Substitutions in a nanobody against a trypanosomatid Roadblock/LAMTOR2 protein

The site on this Roadblock/LAMTOR2 domain-containing protein from Trypanosomatidae posed a problem of mixed chemistry. Its strands, helices and loops placed hydrophobic side chains among charged ones and exposed backbone groups. Covering such a surface displaces water, and any polar group buried along the way needs a new partner.

The target sequence was: MAVAGTGGADIEELVKRITNHRGVRGFLIINSEGIPIRHSFTEASRELAVQYAALFQSLAIKAKSVVQEMDGSNELQFMRLRSKKNEIIVAPDNKYVLIVIQEPLDYCSDKDETEVSNQIQGA

The starting nanobody was: QVQLQESGGGLVQAGGSLRLSCAASGITLSDYDIAWYRQTPGKQRERIAIIFLAGEINYVDSVKGRFTISRDDAKNTMYLQMNSLIPEDTAVYYCNLDRSTGGRRSNFWGRGTQVTVSS

Predicted starting complex, target first:
């Protein structure tokens, strides 16, 4: 007995969870060839979406290689790039790469924690 | 010359609605993250709604479900639909465009429009 319906629903459920997370600015799900198969970007920002897909797939391939070269029994689960303006999470899978662009902090409504985090990082 | 002009503010009774507009000239809204901020006396200016270039729309919890940010690219105008207003929504509301590219700062603010919600 095949459970064919569960595989298709997984992507839509994932998208729903991503878009319900506080602080998400956008996302892409790209296939093994770097092509966005699902994304939040508008038509006006389509070139930006393509740029994110190409750059972060290339970075994910390199990061996977580094993790395996350091320890052949290991594998990359995700990486997080925190910059001044955003935070980008890249989670590769066998078939897909998920790219999530988010606000730099989980607690966007509490600016005091932002200042504490900056002080800790400066030490 | 970049200009952002808010309109649609005013006095409204609790439970009422207002629609704010921000008309942009000298700049194209779809090239930016577009946002509404508000400021009450004695508090810092708060971002309450944003449409990111990356496509998602975010709201602070206090306005989620009651306020809707939108835009009309043909009119180069952004909007804030404000429903179920409460006295705590009383503030000066500002529109904002933001993008940084190649070390060049592109952050623009409107002059603000007062919204007053009476009980």
């Amino acid at each position: 007995m095949a459970v064919a319906g569960t595989g298709g629903a997984d992507i839509e459920e994932l998208v729903k969870r991503i878009t319900n997370h506080r602080g998400v600015r956008g996302f892409l799900i790209i296939n093994s060839e770097g092509i966005p198969i699902r994304h939040s970007f508008t038509e006006a920002s389509r070139e930006l979406a393509v740029q994110y897909a190409a750059l972060f797939q290339s970075l994910a391939i390199k990061a996977k290689s580094v993790v395996q070269e350091m320890d052949g029994s290991n594998e990359l689960q995700f990486m997080r790039l925190r910059s001044k303006k955003n935070e980008i999470i890249v989670a590769p899978d066998n078939k897909y790469v998920l790219i999530v662009i988010q606000e730099p902090l989980d607690y966007c409504s509490d600016k005091d924690e932002t200042e504490v985090s900056n002080q800790i990082q400066g030490a | 010359q970049v200009q952002l002009q808010e309109s649609g503010g005013g006095l409204v009774q609790a439970g009422g609605s207002l629609r704010l507009s921000c008309a942009a000239s000298g700049i194209t809204l779809s090239d930016y993250d577009i946002a509404w901020y508000r400021q009450t006396p004695g508090k810092q200016r708060e971002r309450i709604a944003i449409i990111f270039l990356a496509g998602e729309i975010n709201y602070v919890d206090s306005v989620k479900g009651r306020f809707t940010i939108s835009r009309d690219d043909a009119k180069n105008t952004m909007y804030l639909q404000m429903n179920s207003l409460i006295p705590e929504d009383t503030a000066v509301y500002y529109c904002n465009l933001d993008r940084s590219t190649g070390g060049r700062r592109s952050n623009f603010w409107g002059r603000g429009t007062q919204v007053t919600v009476s009980s």

All structures and outcomes were computed, and none was checked by experiment. Residues were numbered sequentially along each chain, without an antibody numbering scheme. A script made each mutant from the baseline, meaning the best design up to that point.

Judged against the starting baseline, S30W/G55Y/S100D conferred greatly diminished predicted binding. Ser30 in CDR1 had grazed target Ala44, Gly55 in CDR2 had lain near target Arg25 and Ser40 to Thr42, and Ser100 in CDR3 had hydrogen-bonded to target Lys85. The mutant could not be placed reliably and was dropped. Tyrosine may have lacked room where glycine fitted, but its effect was not isolated.

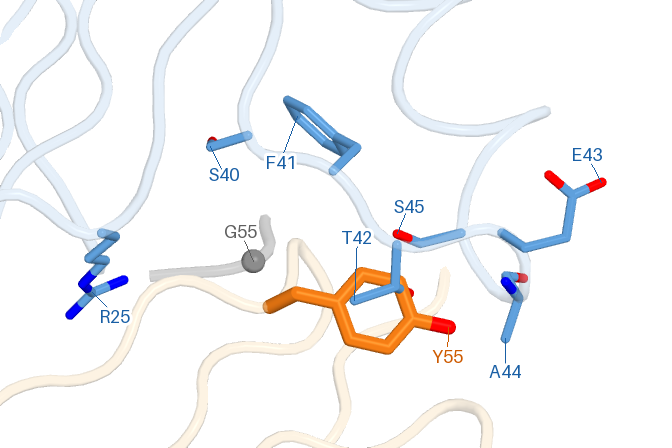
G55Y is overlaid on the earlier pose near target Arg25 and Ser40 to Ser45, with the old residue gray, the new one orange and the target blue. Throughout, dashed lines are the polar contacts of just the one model drawn; a bond that most other predictions lack is treated as absent in the text.

With E56L introduced in CDR2, the predicted affinity rose. Glu56 had rested against target Thr19, Val24 and Arg25, with a main-chain hydrogen bond to Arg25. Leucine kept all of this and, in a shifted pose, also reached target Gly26 and Ser40. The glutamate had formed no salt bridge, so a similarly sized hydrocarbon probably filled the space without the cost of burying a charge. This mutant became the baseline.

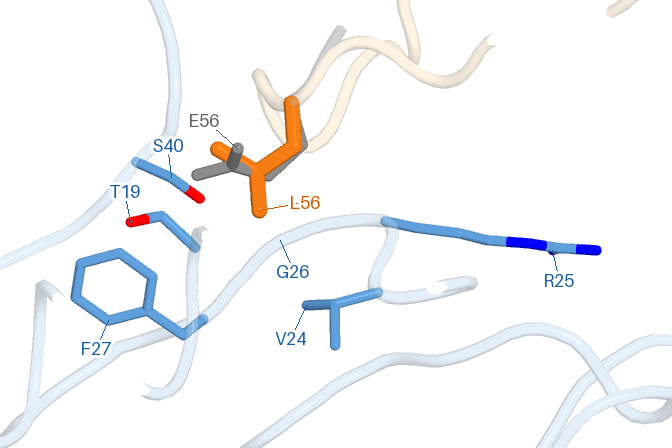
E56L is shown among target Thr19, Val24 to Phe27, and Ser40.

With S100W/G102R/R105D in CDR3, the binder likely ranked above the baseline in predicted affinity. Trp100 traded the serine's bond to target Lys85 for packing against target Arg25 and Ile101, while Arg102 gained a hydrogen bond to target Gln51. Arg105 had held a positive charge near Lys85, and aspartate replaced that likely repulsion with a salt bridge. As the pose moved, binder Phe52 met target Val24, and the backbone of binder Gly103 bonded to Lys85. All three substitutions were carried forward, sharing the credit.

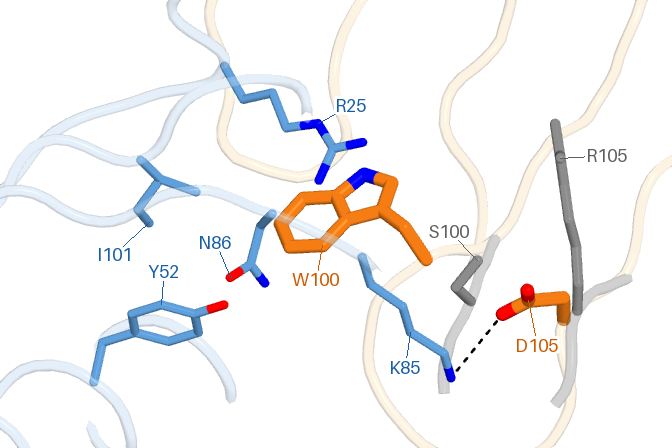
S100W and R105D are shown near target Arg25, Lys85 and Ile101, with the old binder overlaid on the new pose.

Against the target, F52L/L56R/G103T made for a far worse predicted binder. In CDR2, Phe52 had covered target Val24, Arg25 and Glu103, and Leu56 had lain along the strand carrying Arg25. Binder Gly103 had bonded to target Lys85. No dependable pose emerged, so repulsion between the new arginine and target Arg25 remained a conjecture.

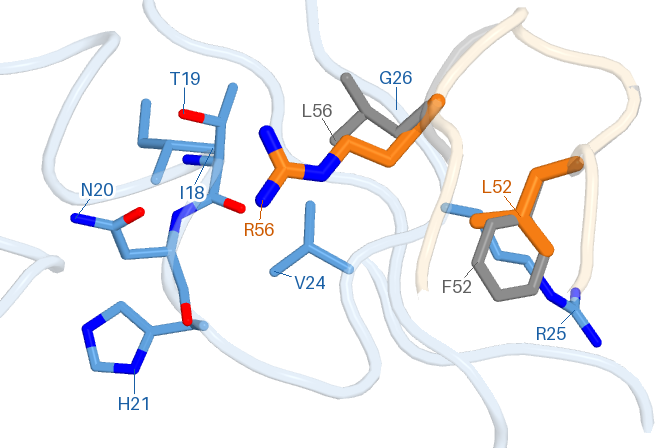
L56R and F52L are overlaid on the earlier pose near target Thr19, Val24 and Arg25.

Judged against the baseline, D105I conferred diminished predicted binding. The salt bridge to target Lys85 disappeared, and isoleucine found no lasting partner. The pose shifted, separating binder Trp100 from target Arg25 and Ile101, and binder Phe52 from target Val24. The charge pair therefore seemed to help position other parts of the interface, and Asp105 stayed.

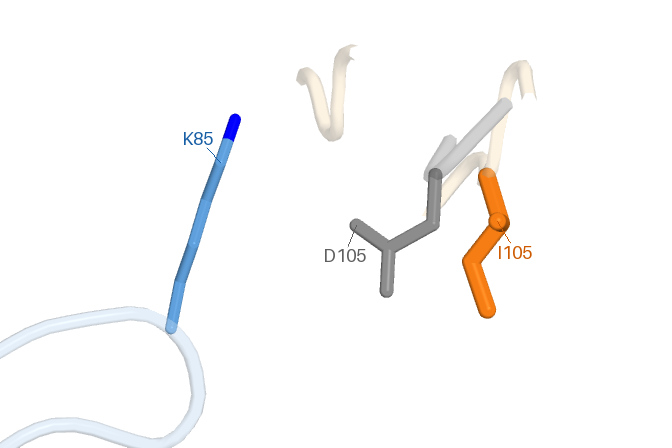
D105I is shown beside target Lys85.

With Y59V introduced in CDR2, the modelled affinity held about steady. Neither tyrosine nor valine made persistent contact with the target, which probably explained the indifference. The baseline kept Tyr59.

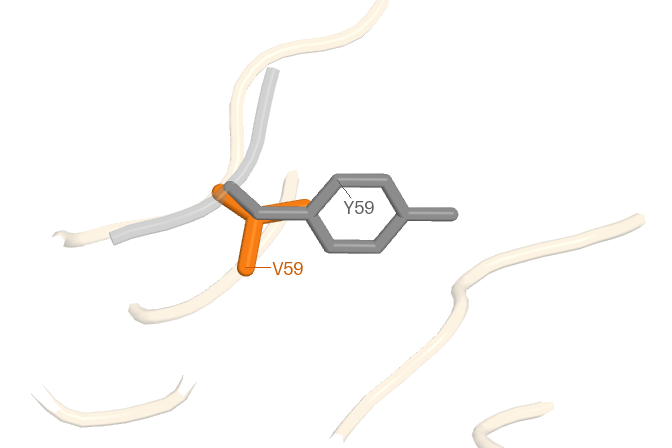
Y59V is shown with no target residue close enough to draw.

With F52R, the binder likely ranked below the baseline in computed affinity. Arginine formed a salt bridge with target Glu103 and hydrogen bonds to the backbone of target Arg22 and Val24, but it also set a positive charge against target Arg25. Although hydrogen bonds appeared elsewhere, binder Leu56 lost its main-chain bond to Arg25, and binder Leu53 and Ala54 lost some packing. Repulsion and the disturbed CDR2 plausibly outweighed the polar gains, so Phe52 was retained.

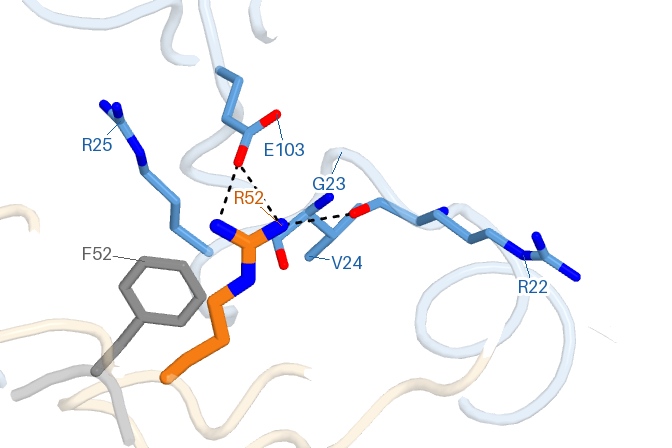
F52R is shown with target Arg22 to Arg25 and Glu103.

Against the target, L56F/T101H/G103R made for a much worse predicted binder. Phe56 extended the leucine's contacts to target Ile18 and Phe27, and His101 leaned on target Leu48 as threonine had. Arg103 lost the glycine's backbone bond to target Lys85. In the altered pose, binder Trp100 reached target Tyr52, while binder Phe52 left target Val24. Crowding at position 56 or loss of the flexible glycine could have been responsible.

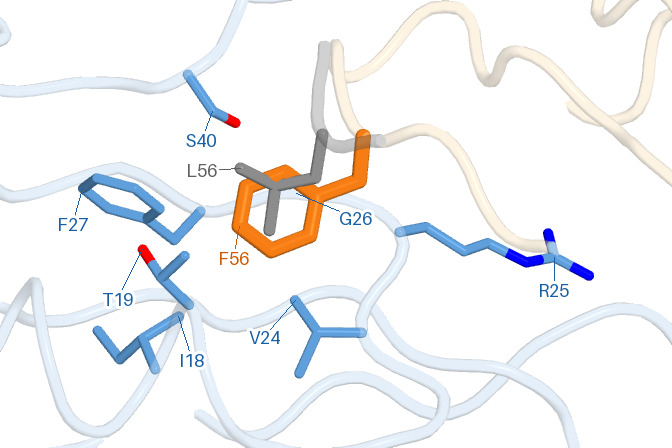
L56F is shown among target Ile18, Thr19, Val24 to Phe27, and Ser40.

Judged against the baseline, A54E/L56F/N58D in CDR2 conferred weaker predicted binding. Glu54 added a salt bridge to target Arg25 and a hydrogen bond to target Tyr52, Phe56 again spread further than leucine, and binder position 58 remained peripheral. The pose moved, however, and binder Trp100 lost target Arg25 and Ile101, while binder Leu53 lost its packing against target Ser45. The added contacts apparently did not repay that disruption, and the baseline stood.

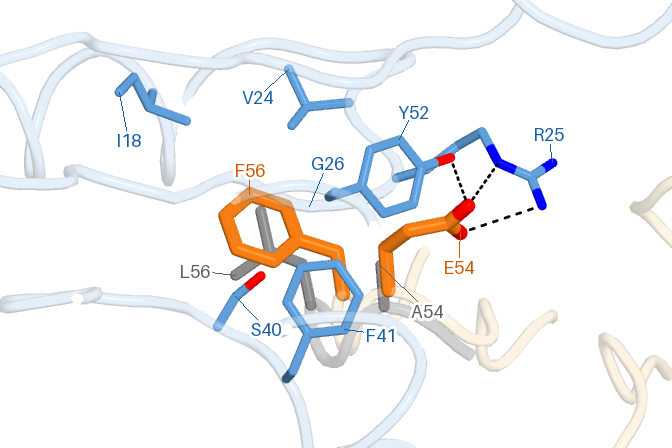
L56F and A54E are shown with target Ile18, Arg25, Phe41 and Tyr52.

With Y59G introduced, the predicted affinity was essentially unchanged. Glycine, like tyrosine, stayed clear of the target. Together with the valine result, this suggested that the side chain contributed little to the interface. The substitution was not kept.

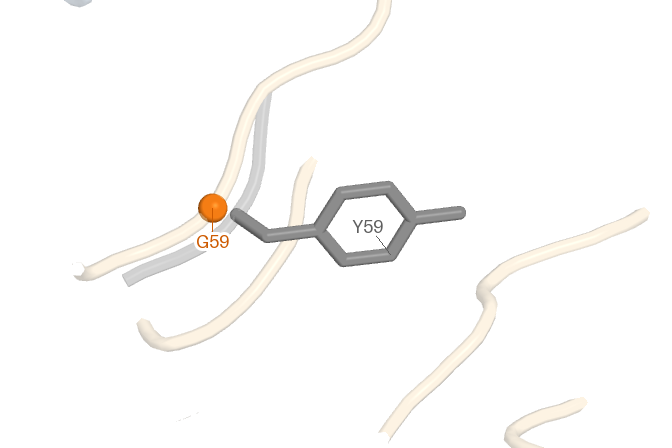
Y59G is shown without target residues, as none lay near enough.

With R102V, the binder likely fell below the baseline in modelled affinity. Valine could not replace the arginine's hydrogen bond to target Gln51 and only brushed target Lys85. The pose changed, binder Gly103 and Asp105 both lost their bonds to Lys85, and binder Phe52 left target Val24. A long polar side chain here appeared to steady CDR3, and valine was rejected.

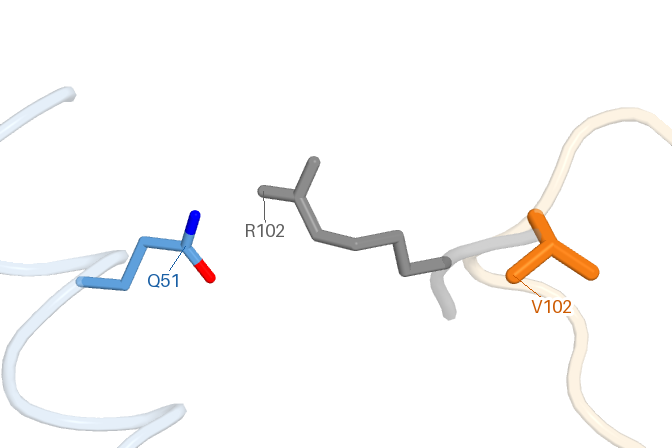
R102V is shown beside target Gln51.

Against the target, A54P/L56G/R102G made for a far weaker binder in the prediction. Pro54 kept the backbone bond to target Ser40 and added one to target Phe41. Gly56 preserved its main-chain bond to target Arg25 but gave up all the leucine's packing, and Gly102 lost target Gln51. The pose also shifted, breaking the bond from binder Gly103 to target Lys85. Stripping away those side chains was a plausible cause, although the proline could not be cleared.

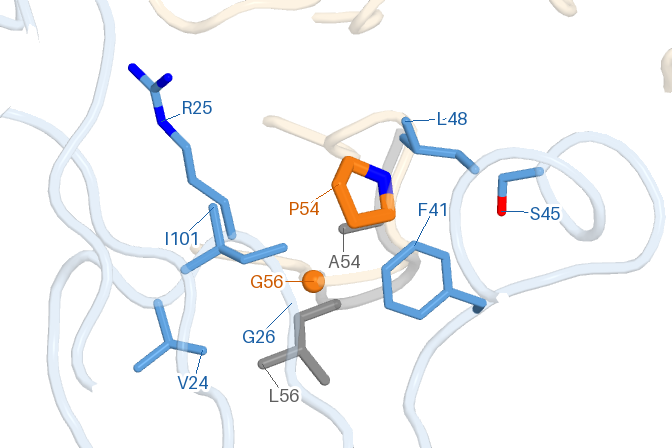
A54P and L56G are shown with target Val24 to Gly26, Phe41 and Ile101.

Judged against the baseline, A54M/T101E/R102Q conferred improved predicted binding. Ala54 had touched target Arg25 and Phe41 and bonded to target Ser40. Methionine did the same, also reached target Leu48, Tyr52 and Ile101, and gained a main-chain bond to Phe41. Its flexible, nonpolar chain seemed well suited to this largely hydrophobic patch. Glu101 added packing and a hydrogen bond to target Tyr52, while Gln102 preserved the bond to target Gln51 and lay against Leu48. In the new pose, binder Trp100 exchanged target Ile101 for Lys85 and Asn86, and binder Gly103 released Lys85. The three substitutions entered the baseline together, their individual effects unresolved.

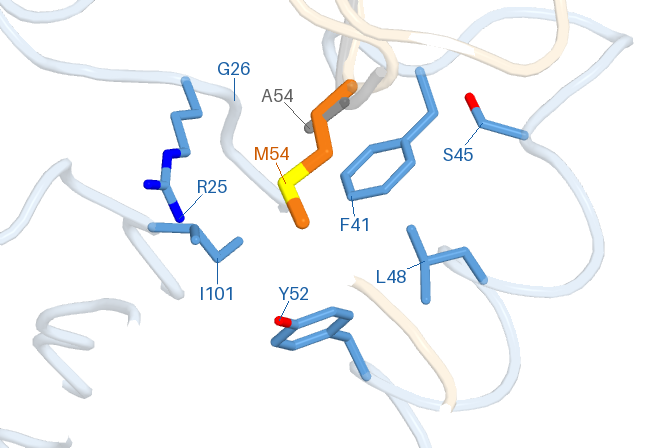
A54M is shown among target Arg25, Phe41, Leu48, Tyr52 and Ile101.

With F52E/L56V/W100Q introduced, the computed affinity fell sharply. Glu52 lost the ring's contact with target Val24 and brought a negative charge near target Glu103. The shorter Val56 no longer reached target Thr19 or Ser40, and Gln100 merely skimmed target Lys85, where tryptophan had spanned Arg25, Lys85 and Asn86. Binder Glu101 also lost its bond to target Tyr52. Thinner packing and charge repulsion probably acted together.

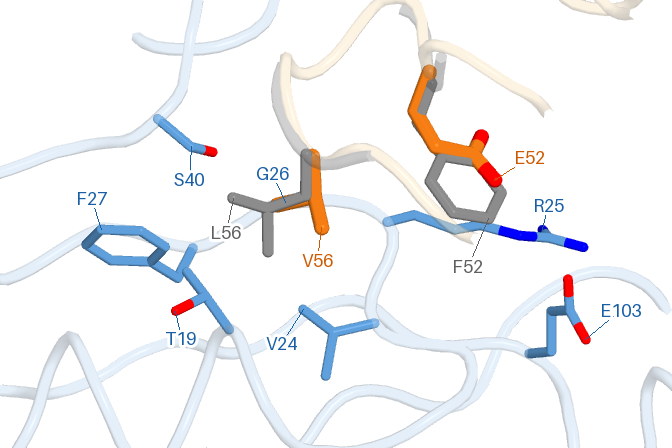
L56V and F52E are shown with target Thr19, Val24, Arg25, Ser40 and Glu103.

With S30Y/F52I/W100K, the binder likely ranked far below the baseline in predicted affinity. Ser30 had made only glancing contact with target Ala44, whereas Phe52 and Trp100 had both pressed against target Arg25. Removing both rings and introducing lysine near that basic surface could have been costly, but there was no trustworthy pose in which to check this.

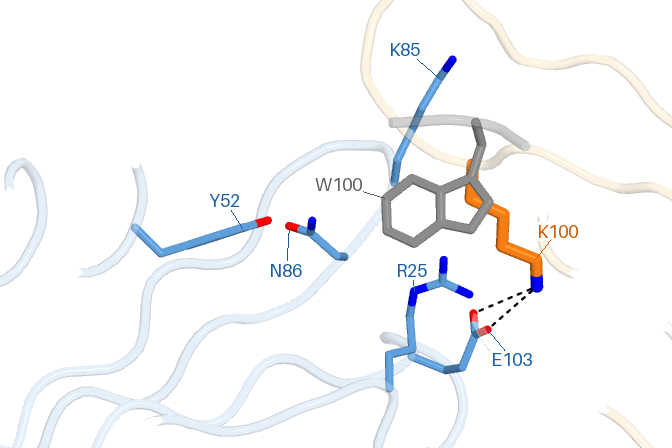
W100K is shown with target Arg25, Tyr52, Lys85, Asn86 and Glu103.

Against the target, D105Y made for a worse predicted binder. Like isoleucine, tyrosine forfeited the salt bridge to target Lys85 and made no stable contact of its own. The pose shifted, binder Met54 lost its main-chain bond to target Phe41, and binder Trp100 left target Arg25 and Asn86. This again suggested that the negative charge anchored CDR3.

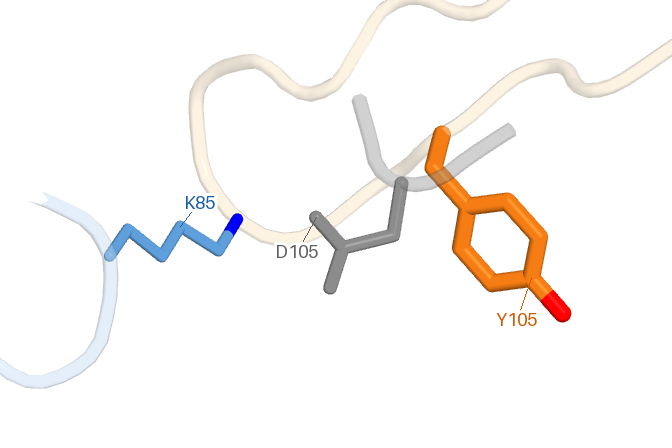
D105Y is shown beside target Lys85.

The best design overall carried A54M/E56L/S100W/T101E/G102Q/R105D relative to the start. It was predicted to bind far better than the starting nanobody, and its interface was modelled with confidence.

Its sequence was: QVQLQESGGGLVQAGGSLRLSCAASGITLSDYDIAWYRQTPGKQRERIAIIFLMGLINYVDSVKGRFTISRDDAKNTMYLQMNSLIPEDTAVYYCNLDRWEQGRDSNFWGRGTQVTVSS

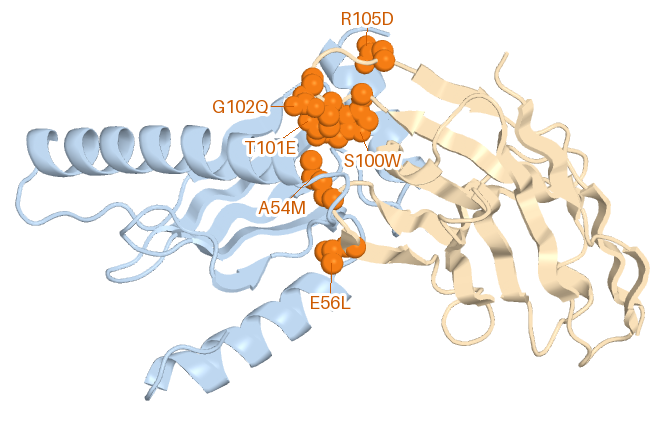
The final complex is shown with the target pale blue, the binder pale orange and the side chains that differ from the start as orange spheres.

Taken together, the predictions favored a binder that surrounded target Arg25 with uncharged packing and paired the charges around it. In CDR2, this meant an aromatic Phe52, a medium-sized hydrophobic Leu56 with its main-chain bond intact, and a long nonpolar Met54 reaching target Phe41, Leu48, Tyr52 and Ile101. In CDR3, it meant a broad ring at Trp100, hydrogen-bonding side chains at 101 and 102 for target Tyr52 and Gln51, and an acidic Asp105 for target Lys85. Single substitutions supported the preferences at binder positions 52, 56, 102 and 105, while those at 54, 100 and 101 rested on combined changes. Framework Arg47 and Asp61, never varied, formed salt bridges with target Glu103 and Arg22, and binder position 59 tolerated both replacements tried.

The predictions disfavored charge at binder position 52, loss of the acid at 105, and a residue at 102 unable to bond to target Gln51. Mutants that replaced Leu56 with something larger, smaller or charged also fared worse, as did those that replaced Gly55, Trp100 or Gly103, though always alongside other substitutions. Extra contacts alone did not ensure a predicted gain, and the favored designs added them while keeping CDR2 seated along the target strand and CDR3 tied to target Lys85.